Antibody Fv design against a Eubacteriales heavy-metal-associated domain-containing protein

The site on this heavy-metal-associated domain-containing protein posed a problem of mixed charge. A lysine-rich helix lay beside acidic strands and loops, with little hydrophobic surface on offer. A binder had to complement both charges while repaying the cost of stripping water from them.

Target sequence: MQKKFKIEVDCANCAAKIETAIKALPGVKNASVSFMAQKLLLEADDDKFDAVLKDAVKTAKKVEPDFEIEL

Starting Fv: VH: EVQLVESGGGLVQPGGSLRLSCAASGFTLEFYRIHWVRQAPGKGLEWVASIDILLDDTSYADSVKGRFTISADTSKNTAYLQMNSLRAEDTAVYYCARLHRGRGYLRSPGGRHKRDYWGQGTLVTVSS VL: DIQMTQSPSSLSASVGDRVTITCRASQSISYGFAWYQQKPGKAPKLLIYSASNLQSGVPSRFSGSRSGTDFTLTISSLQPEDFATYYCQQRQYYPFTFGQGTKVEIK

Predicted structure:
């Protein structure tokens, strides 16, 4: 399953750090964080997607506390 | 659509306890920081507490520290405010809210707008 | 803690008047400043976020500005539905704090 989400991220460097951290998470098949588009793309297995999404959002908030996502 | 509904307010004697509930719908509470804000009759707004469930992070106003506990039950999509050792000055309408931290700088093309969501409030009266 | 000192505490004005409300923060804040409108028996309504950004659905007669730690809400031409109490708030540093409010009444 692959989904795109609207996000709020402060800078291109912050987006790159978040992307790198999400890509390293267990169960992530693909991820991208675009500063210019203000979007998160996340791919994971269907039965694990909700758990992987939760880990991704938690990871993003640890990198940038003001990170926001529209779910 | 996003909604927050408070419940659990009522009349209680000084030294008593109440538990307020904030039922969320239209969004998954676990992903957002939830705040409690109160307003005494005829007075201004006072921030009380907040919780971020994913970060396991809570914050409290000094006026309620040690007496109030904010928590959440993700299976019920509901936040709670446990209020102990209540005092007359705790008499207020209690709101729960999902507050955007006001990051609206225009570094991105077109800018972004965020919304606050507030419940209707629940009245707590602490009186002998 | 950051104190938010709001003035005036109340004002009387006529429909069509230009109204200005000020709020001073006791410490520097950057993005976490908001203006709220509240009518009796209702929850506060966000008008302005990030000091100067108009919330979606709020009329353009409302505007906000900043000079250092001084923040201003302006209503360019007061309308009947604008008679309410207005609060400033900082929401950048915990504990979040509000100004004491400004009641805008009909003259």
């Amino acid at each position: 399953m692959q989904k795109k989400f609207k996000i709020e991220v402060d800078c291109a460097n912050c987006a790159a750090k978040i992307e790198t951290a999400i890509k390293a998470l267990p169960g992530v098949k693909n991820a991208s964080v675009s500063f210019m588009a203000q979007k998160l793309l996340l791919e994971a297995d269907d039965d694990k997607f909700d758990a992987v999404l939760k880990d991704a959002v938690k990871t993003a908030k640890k990198v940038e506390p003001d990170f926001e996502i529209e779910l | 659509e996003v909604q927050l509904v408070e419940s659990g307010g009522g009349l209680v004697q000084p030294g008593g306890s109440l538990r307020l509930s904030c039922a969320a719908s239209g969004f998954t509470l676990e992903f957002y920081r939830i705040h409690w804000v109160r307003q005494a009759p005829g007075k201004g707004l006072e921030w009380v507490a907040s919780i971020d469930i994913l970060l396991d992070d809570t914050s409290y106003a000094d006026s309620v520290k040690g007496r109030f506990t904010i928590s959440a039950d993700t299976s019920k999509n509901t936040a709670y405010l446990q209020m102990n050792s209540l005092r007359a000055e705790d008499t207020a309408v209690y709101y729960c809210a999902r507050l955007h931290r006001g990051r609206g700088y225009l570094r991105s093309p077109g800018g972004r707008h965020k919304r606050d969501y507030w419940g209707q409030g629940t009245l707590v009266t602490v009186s002998s | 803690d950051i104190q938010m000192t709001q003035s005036p505490s109340s004002l009387s004005a006529s429909v069509g008047d230009r109204v200005t409300i000020t709020c001073r923060a006791s410490q520097s804040i950057s993005y976490g400043f908001a203006w709220y409108q509240q009518k009796p028996g209702k929850a506060p309504k966000l008008l302005i976020y990030s000091a100067s950004n108009l919330q979606s659905g709020v009329p353009s007669r409302f505007s906000g500005s900043r000079s250092g730690t001084d923040f201003t809400l302006t209503i360019s031409s007061l309308q009947p539905e604008d008679f309410a109490t207005y609060y400033c708030q900082q929401r950048q540093y915990y504990p979040f704090t509000f100004g004491q409010g400004t009641k805008v009444e009909i003259k």

Nothing was measured at the bench: all structures and outcomes were computed. Numbering runs sequentially along each chain, not by an antibody scheme. Binder residues are marked VH or VL, and unmarked residues belong to the target.

At the outset, VH Glu30 and VH Asp52 paired with the helix residues Lys54 and Lys61, respectively, while VH Phe31 and VH Leu54 gathered around Val57. CDR-H3 faced the acidic Glu8, Asp10 and Asp66. Each variant was built on and compared with the current lead, initially this Fv.

1. VH p.Arg101Ser and VH p.Tyr105Pro in CDR-H3, with VL p.Gln92Arg in CDR-L3, came out level in the prediction and were not kept. The serine replaced a salt bridge to Asp66 with hydrogen bonds to that residue's backbone and to Glu68, while the other new residues made no lasting contact. The polar gains and losses may have cancelled.

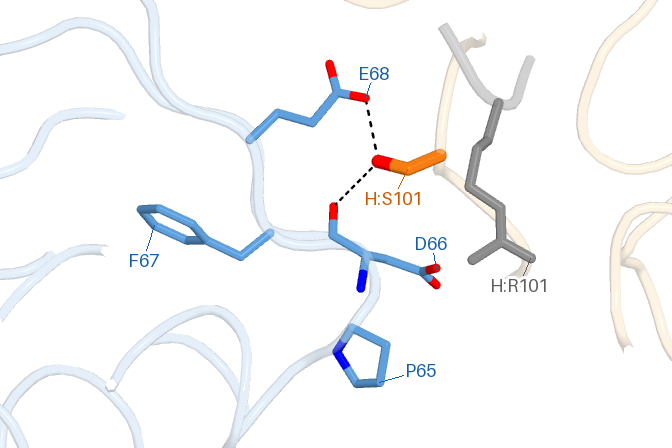
VH p.Arg101Ser near Asp66 and Glu68, with the old side chain gray, the new one orange and target residues blue. Only one of the repeated predictions is pictured each time, with dashes for its possible hydrogen bonds; the description keeps to bonds found in a majority of the models.

2. VH p.Arg101Leu alone came out ahead in the prediction and became the current lead. Leucine only grazed Asp66, where arginine had packed and formed a salt bridge, and VH Arg103 stopped packing against Asp10. These losses did not explain the gain, though the original ion pair may not have repaid its desolvation cost.

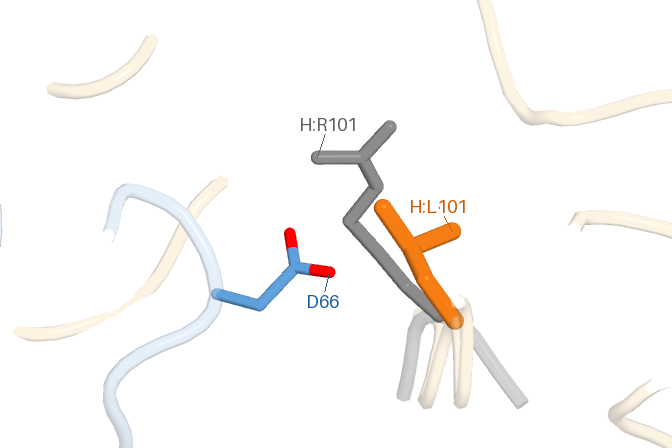
VH p.Arg101Leu beside Asp66.

3. VH p.Glu30Phe in CDR-H1, with VH p.His113Asn and VH p.Lys114Arg in CDR-H3, was predicted to be harmful and was dropped. Phenylalanine still lay against Lys54 but could not pair with its charge. The arginine gained salt bridges to Glu8, Glu68 and Glu70, and the asparagine stayed unengaged. Losing the helix ion pair may have outweighed the gains, but no substitution was isolated.

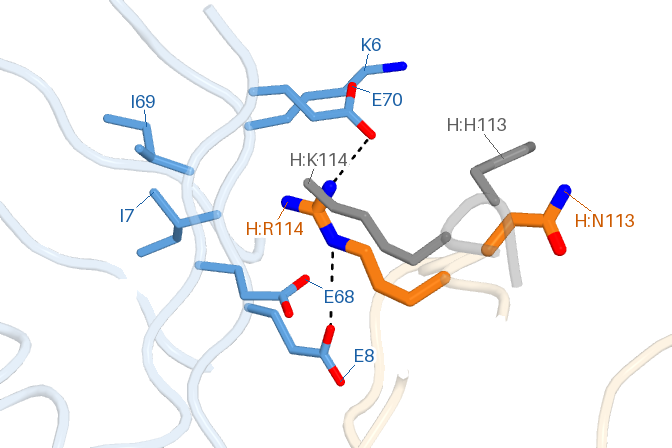
VH p.Lys114Arg and VH p.His113Asn near Glu8, Glu68 and Glu70.

4. Combining VH p.Phe31Tyr, VH p.Leu54Trp and VH p.His100Arg, one in each heavy-chain CDR, put the variant far behind in the prediction. The arginine reached Asp10 and Glu68, but the pose shifted. Tyrosine kept only Leu71 of the phenylalanine's partners, and VH Glu30 lost Lys54. The larger aromatics may have crowded the helix, or the arginine may have pulled the Fv aside.

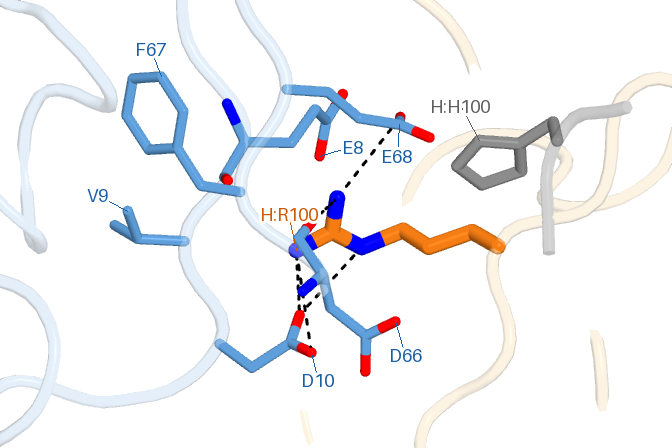
VH p.His100Arg among Glu8, Asp10, Asp66 and Glu68.

5. VH p.Gly104Arg in CDR-H3 was predicted to be harmless but brought no advantage, so it was left out. Arginine rested against Asp10, which glycine had scarcely reached, yet formed no salt bridge. Simply placing a positive charge near this acidic loop seemed insufficient.

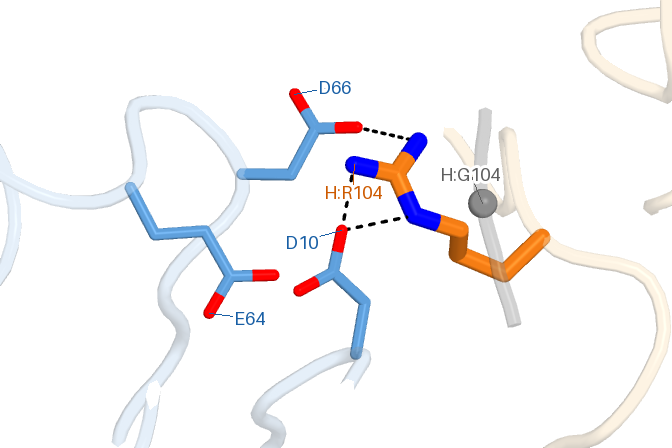
VH p.Gly104Arg near Asp10, Glu64 and Asp66.

6. Together, the CDR-H3 substitutions VH p.Leu99Tyr, VH p.Arg112His and VH p.Lys114Arg were predicted to be helpful, and all entered the current lead. Where lysine had brushed Glu8, arginine packed against it and bridged to Glu8 and Asp10, as its broad guanidinium group allows. The tyrosine and histidine had little or no contact. Elsewhere, VH Arg33 engaged Asp66 and the Pro65 backbone, and VH Leu54 reached Lys61, although VH Phe31 lost its backbone hydrogen bond to that lysine. The credit belonged to the set.

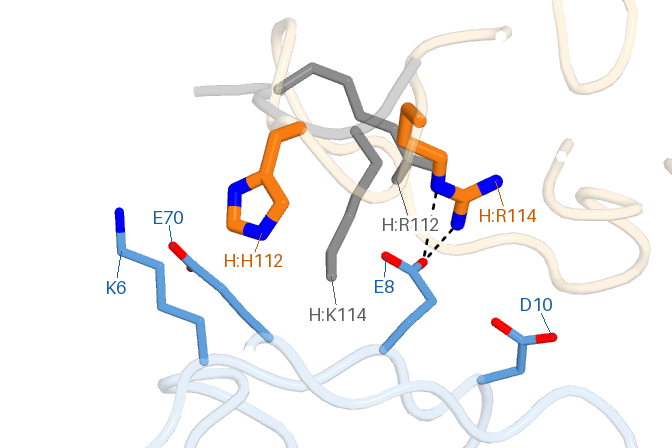
VH p.Arg112His and VH p.Lys114Arg near Lys6, Glu8 and Asp10, with the old binder laid onto the new pose.

7. VH p.Asp52Glu and VH p.Leu54Asp in CDR-H2, plus VH p.Arg114Ser, came out far behind in the prediction. No reliable binding geometry emerged, so new contacts could not be read. The old residues had supplied a salt bridge to Lys61, nonpolar packing along the helix and ion pairs with Glu8 and Asp10. A carboxylate facing Val57 was one plausible liability.

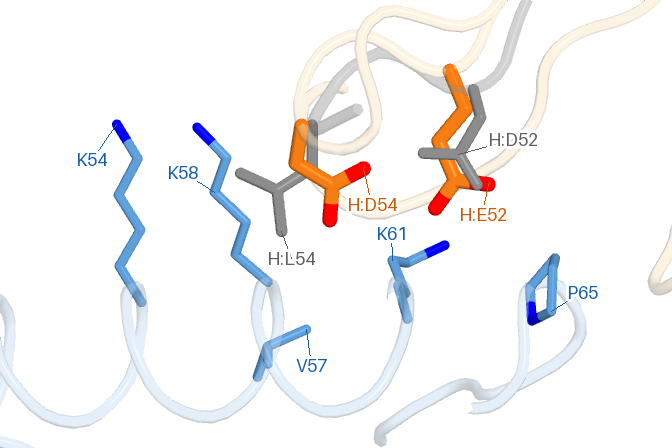
VH p.Leu54Asp and VH p.Asp52Glu near Val57 and Lys61, with the variant laid onto the earlier pose.

8. The variant carrying VH p.Leu55Arg in CDR-H2, VH p.His113Phe and VH p.Arg114Tyr fell behind in the prediction. The new arginine added contact with Pro65, and phenylalanine spread onto the strand from Glu68 to Glu70, but tyrosine gave up the salt bridges to Glu8 and Asp10. The Fv moved, and VH Tyr32 lost its hydrogen bond to the Ile69 backbone. Wider packing apparently could not replace those polar contacts.

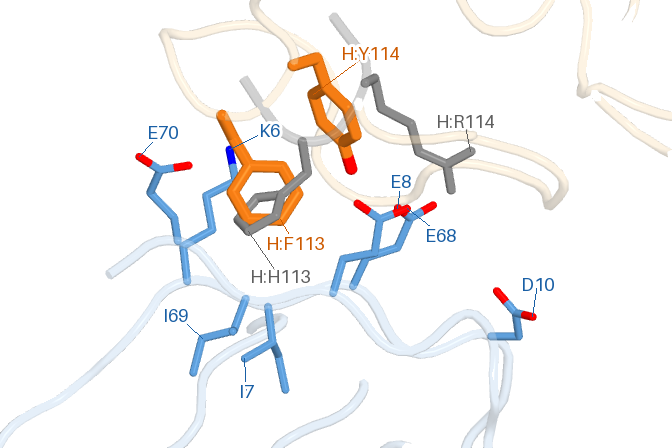
VH p.His113Phe and VH p.Arg114Tyr near Glu8, Asp10, Glu68 and Glu70.

9. VH p.Asp52Ala, VH p.Leu54Ile and VH p.Leu101Ile were predicted to be very harmful in combination, and the Fv could not be placed with confidence. Alanine had no charge to offer Lys61, and a beta-branched isoleucine may have fitted the helix less well than leucine. VH Leu101 had had little contact to lose, though an effect on loop shape remained possible.

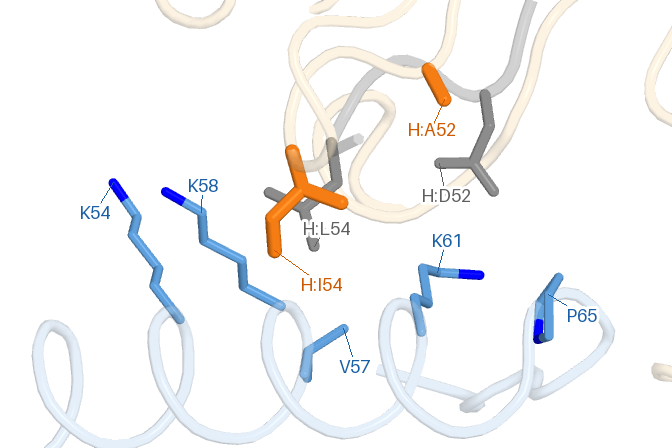
VH p.Leu54Ile and VH p.Asp52Ala near Val57, Lys58 and Lys61.

10. On its own, VH p.Arg103Thr in CDR-H3 came out behind in the prediction. The arginine's salt bridge, by now with Asp66, gave way to a backbone hydrogen bond, and VH Leu54 lost Lys58. New contacts between VH His100 and Asp66 did not compensate, suggesting that a long cationic side chain mattered here.

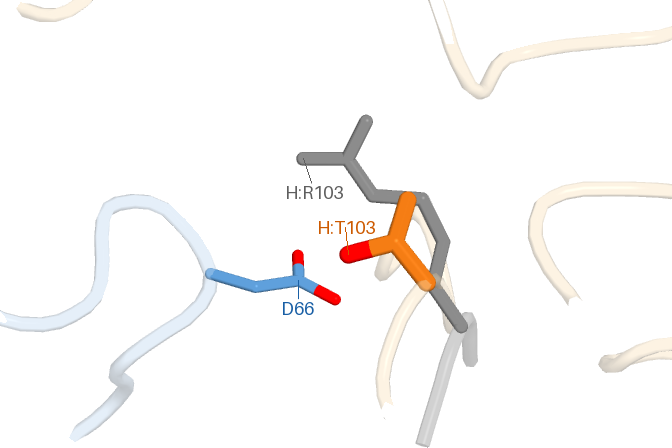
VH p.Arg103Thr beside Asp66.

11. VH p.Thr28Pro in CDR-H1 was predicted to be helpful and joined the current lead. Threonine had made no persistent contact, whereas the proline ring settled against Leu71, the target's last residue. This nonpolar contact probably helped, and proline's restricted backbone may also have steadied the loop.

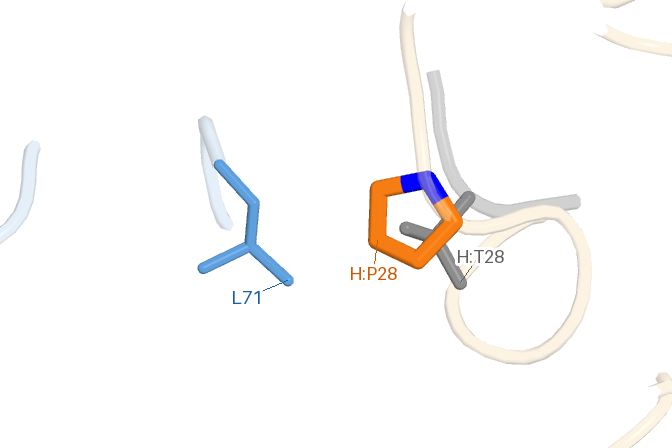
VH p.Thr28Pro beside Leu71.

12. With VH p.Leu54His and the CDR-H3 pair VH p.Tyr105Lys and VH p.Leu106Trp, the design fell behind in the prediction. Histidine retained most of the leucine's helix contacts but lost Lys54. The new lysine found no partner, while tryptophan reached Phe35. A more polar ring beside Val57 may have cost more than the peripheral packing returned.

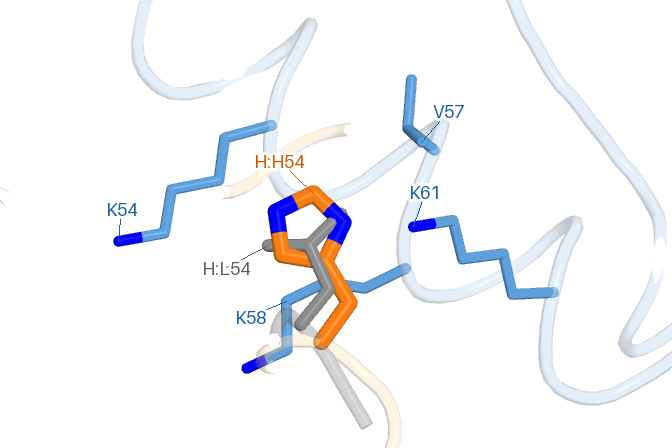
VH p.Leu54His near Lys54, Val57, Lys58 and Lys61.

13. VH p.Phe31Ile, VH p.Leu54Phe and VH p.Leu101Ile came out far behind in the prediction, without a dependable pose. The original phenylalanine had covered Lys54, Val57 and Leu71, with VH Leu54 alongside on the helix. Since every replacement was still hydrophobic, shape seemed to matter too, though the responsible position was unresolved.

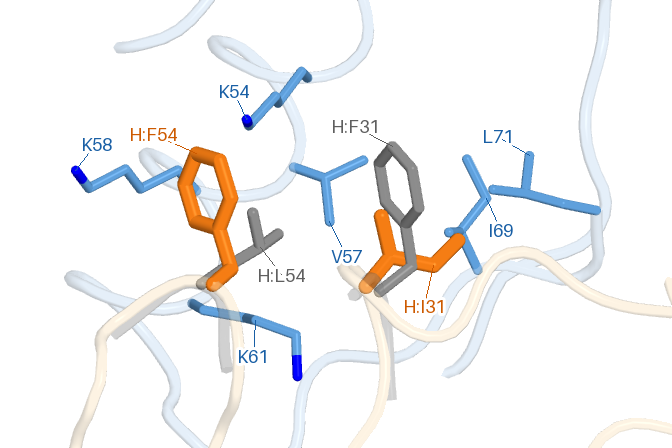
VH p.Leu54Phe and VH p.Phe31Ile near Lys54, Val57 and Leu71, with the variant laid onto the earlier pose.

14. VH p.His113Gln was predicted to be harmless, with no gain to justify keeping it. Histidine only skimmed Glu8 in the current lead, and glutamine made no consistent contact, so little appeared to be at stake.

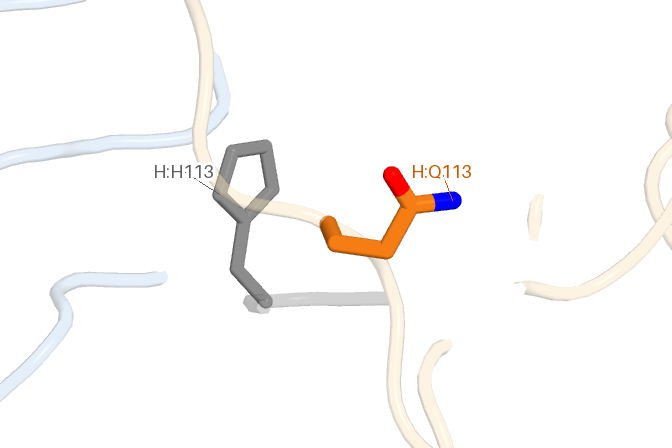
VH p.His113Gln, with the old binder laid onto the new pose and no target residue close enough to draw.

15. VH p.Leu106Asn finished level in the prediction and was not carried forward. Unlike the unengaged leucine, asparagine hydrogen-bonded to Gln38 and the Val9 backbone, while VH Ser108 reached the backbones of Phe35 and Met36. Such bonds may merely have replaced equally good ones to water.

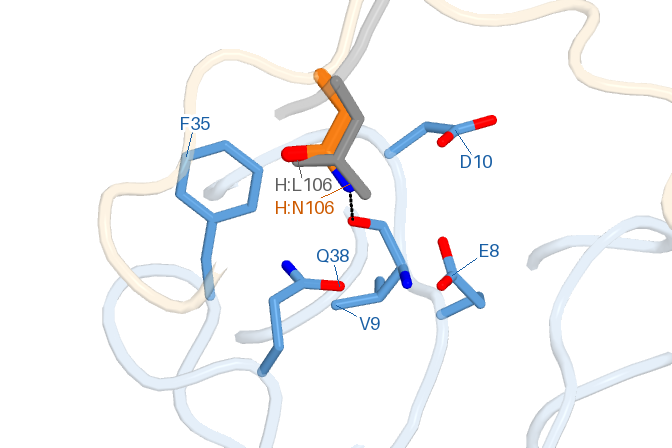
VH p.Leu106Asn near Val9, Phe35 and Gln38.

16. VH p.Arg103Gly was predicted to be harmful. Removing the side chain abolished the Asp66 salt bridge and left only glancing contact with Asp10 and Asp66, while VH Leu54 lost Lys61. VH His100 and the VH Leu101 backbone hydrogen-bonded to Asp66 instead. As with threonine, these bonds seemed a poor substitute for the ion pair.

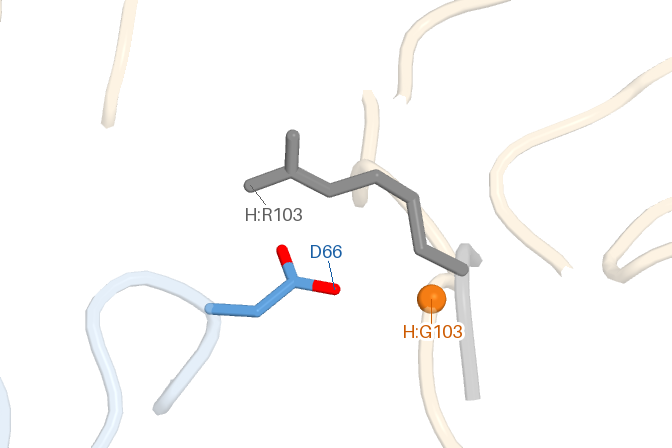
VH p.Arg103Gly beside Asp66.

17. VH p.Tyr32Trp in CDR-H1, with VH p.Asp52Tyr and VH p.Arg114His, landed far behind in the prediction and yielded no trustworthy complex. VH Tyr32 had lain against Glu68 and hydrogen-bonded to the backbones of Ile69 and Leu71, while the other original residues had paired with Lys61 and Glu8. Largely neutral rings of different shape probably disturbed several anchors at once.

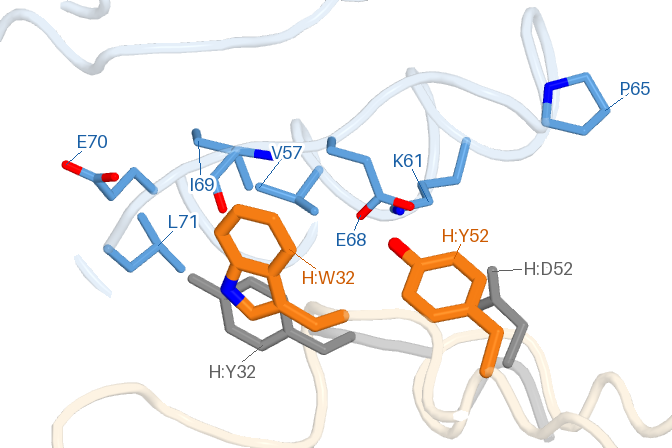
VH p.Tyr32Trp and VH p.Asp52Tyr near Lys61, Glu68, Ile69 and Leu71.

18. VH p.Phe31His, with VH p.Pro109Leu and VH p.His113Arg in CDR-H3, was predicted to be very harmful. Histidine kept the phenylalanine's packing partners and added a backbone hydrogen bond to Lys61, leucine reached Phe35, and arginine stayed free. VH Leu54 lost Lys61, but the contacts hardly explained so large a drop. A polar ring on the nonpolar patch, or a loop loosened by losing proline, might have contributed.

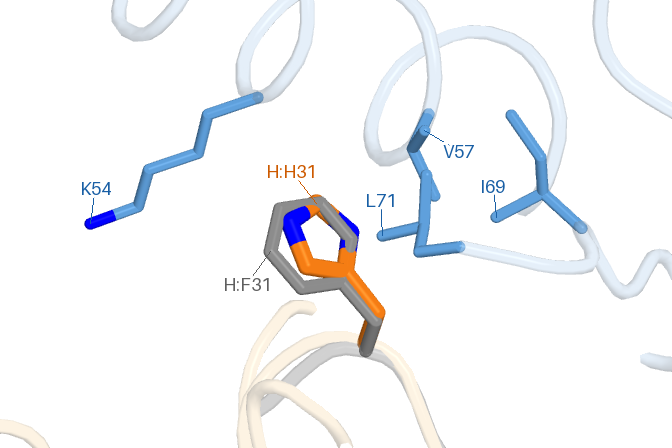
VH p.Phe31His near Lys54, Val57 and Leu71.

The best design overall was variant 11, which carried VH p.Thr28Pro, VH p.Leu99Tyr, VH p.Arg101Leu, VH p.Arg112His and VH p.Lys114Arg, with VL unchanged. It came out far ahead of the starting Fv in the prediction, and its interface was modelled with confidence.

Final Fv: VH: EVQLVESGGGLVQPGGSLRLSCAASGFPLEFYRIHWVRQAPGKGLEWVASIDILLDDTSYADSVKGRFTISADTSKNTAYLQMNSLRAEDTAVYYCARYHLGRGYLRSPGGHHRRDYWGQGTLVTVSS VL: DIQMTQSPSSLSASVGDRVTITCRASQSISYGFAWYQQKPGKAPKLLIYSASNLQSGVPSRFSGSRSGTDFTLTISSLQPEDFATYYCQQRQYYPFTFGQGTKVEIK

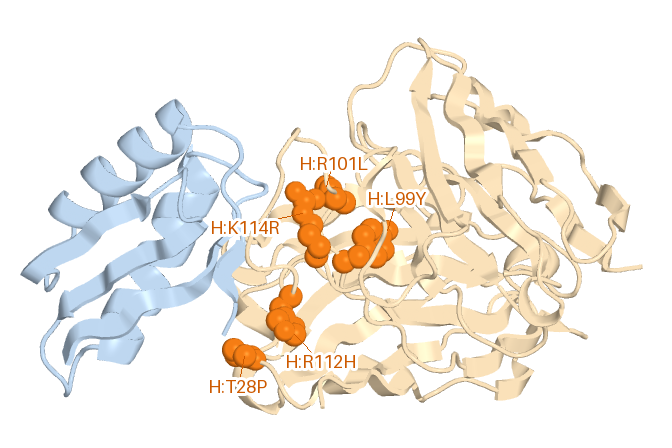
The whole final complex, with the target pale blue, the binder pale orange and side chains that differ from the start as orange spheres.

Along the helix and the target's C-terminus, the predictions favored closely fitted nonpolar side chains flanked by acids. VH Pro28 and VH Phe31 covered Leu71, VH Phe31 and VH Leu54 shared Val57, and VH Leu55 lay against Lys61 and Lys62. VH Glu30 and VH Asp52 paired with Lys54 and Lys61. Every variant that altered VH Glu30, VH Phe31, VH Asp52 or VH Leu54 fell behind, although each also carried other substitutions.

On the acidic side, the predictions favored well-placed arginines. The clearest case was VH Arg103 at Asp66, while VH Arg33 at Asp66 and VH Arg114 at Glu8 were never tested alone. VH Tyr32 and VH His100 supplied rings able both to pack and to hydrogen-bond to the target's backbone. More positive charge was not always better, since leucine beat arginine at VH position 101 and arginine added nothing at VH position 104.

The predictions therefore argued against removing the Asp66 salt bridge of VH Arg103, against changing the shape or polarity of the residues over Val57, and against trading established anchors for extra contacts at the rim.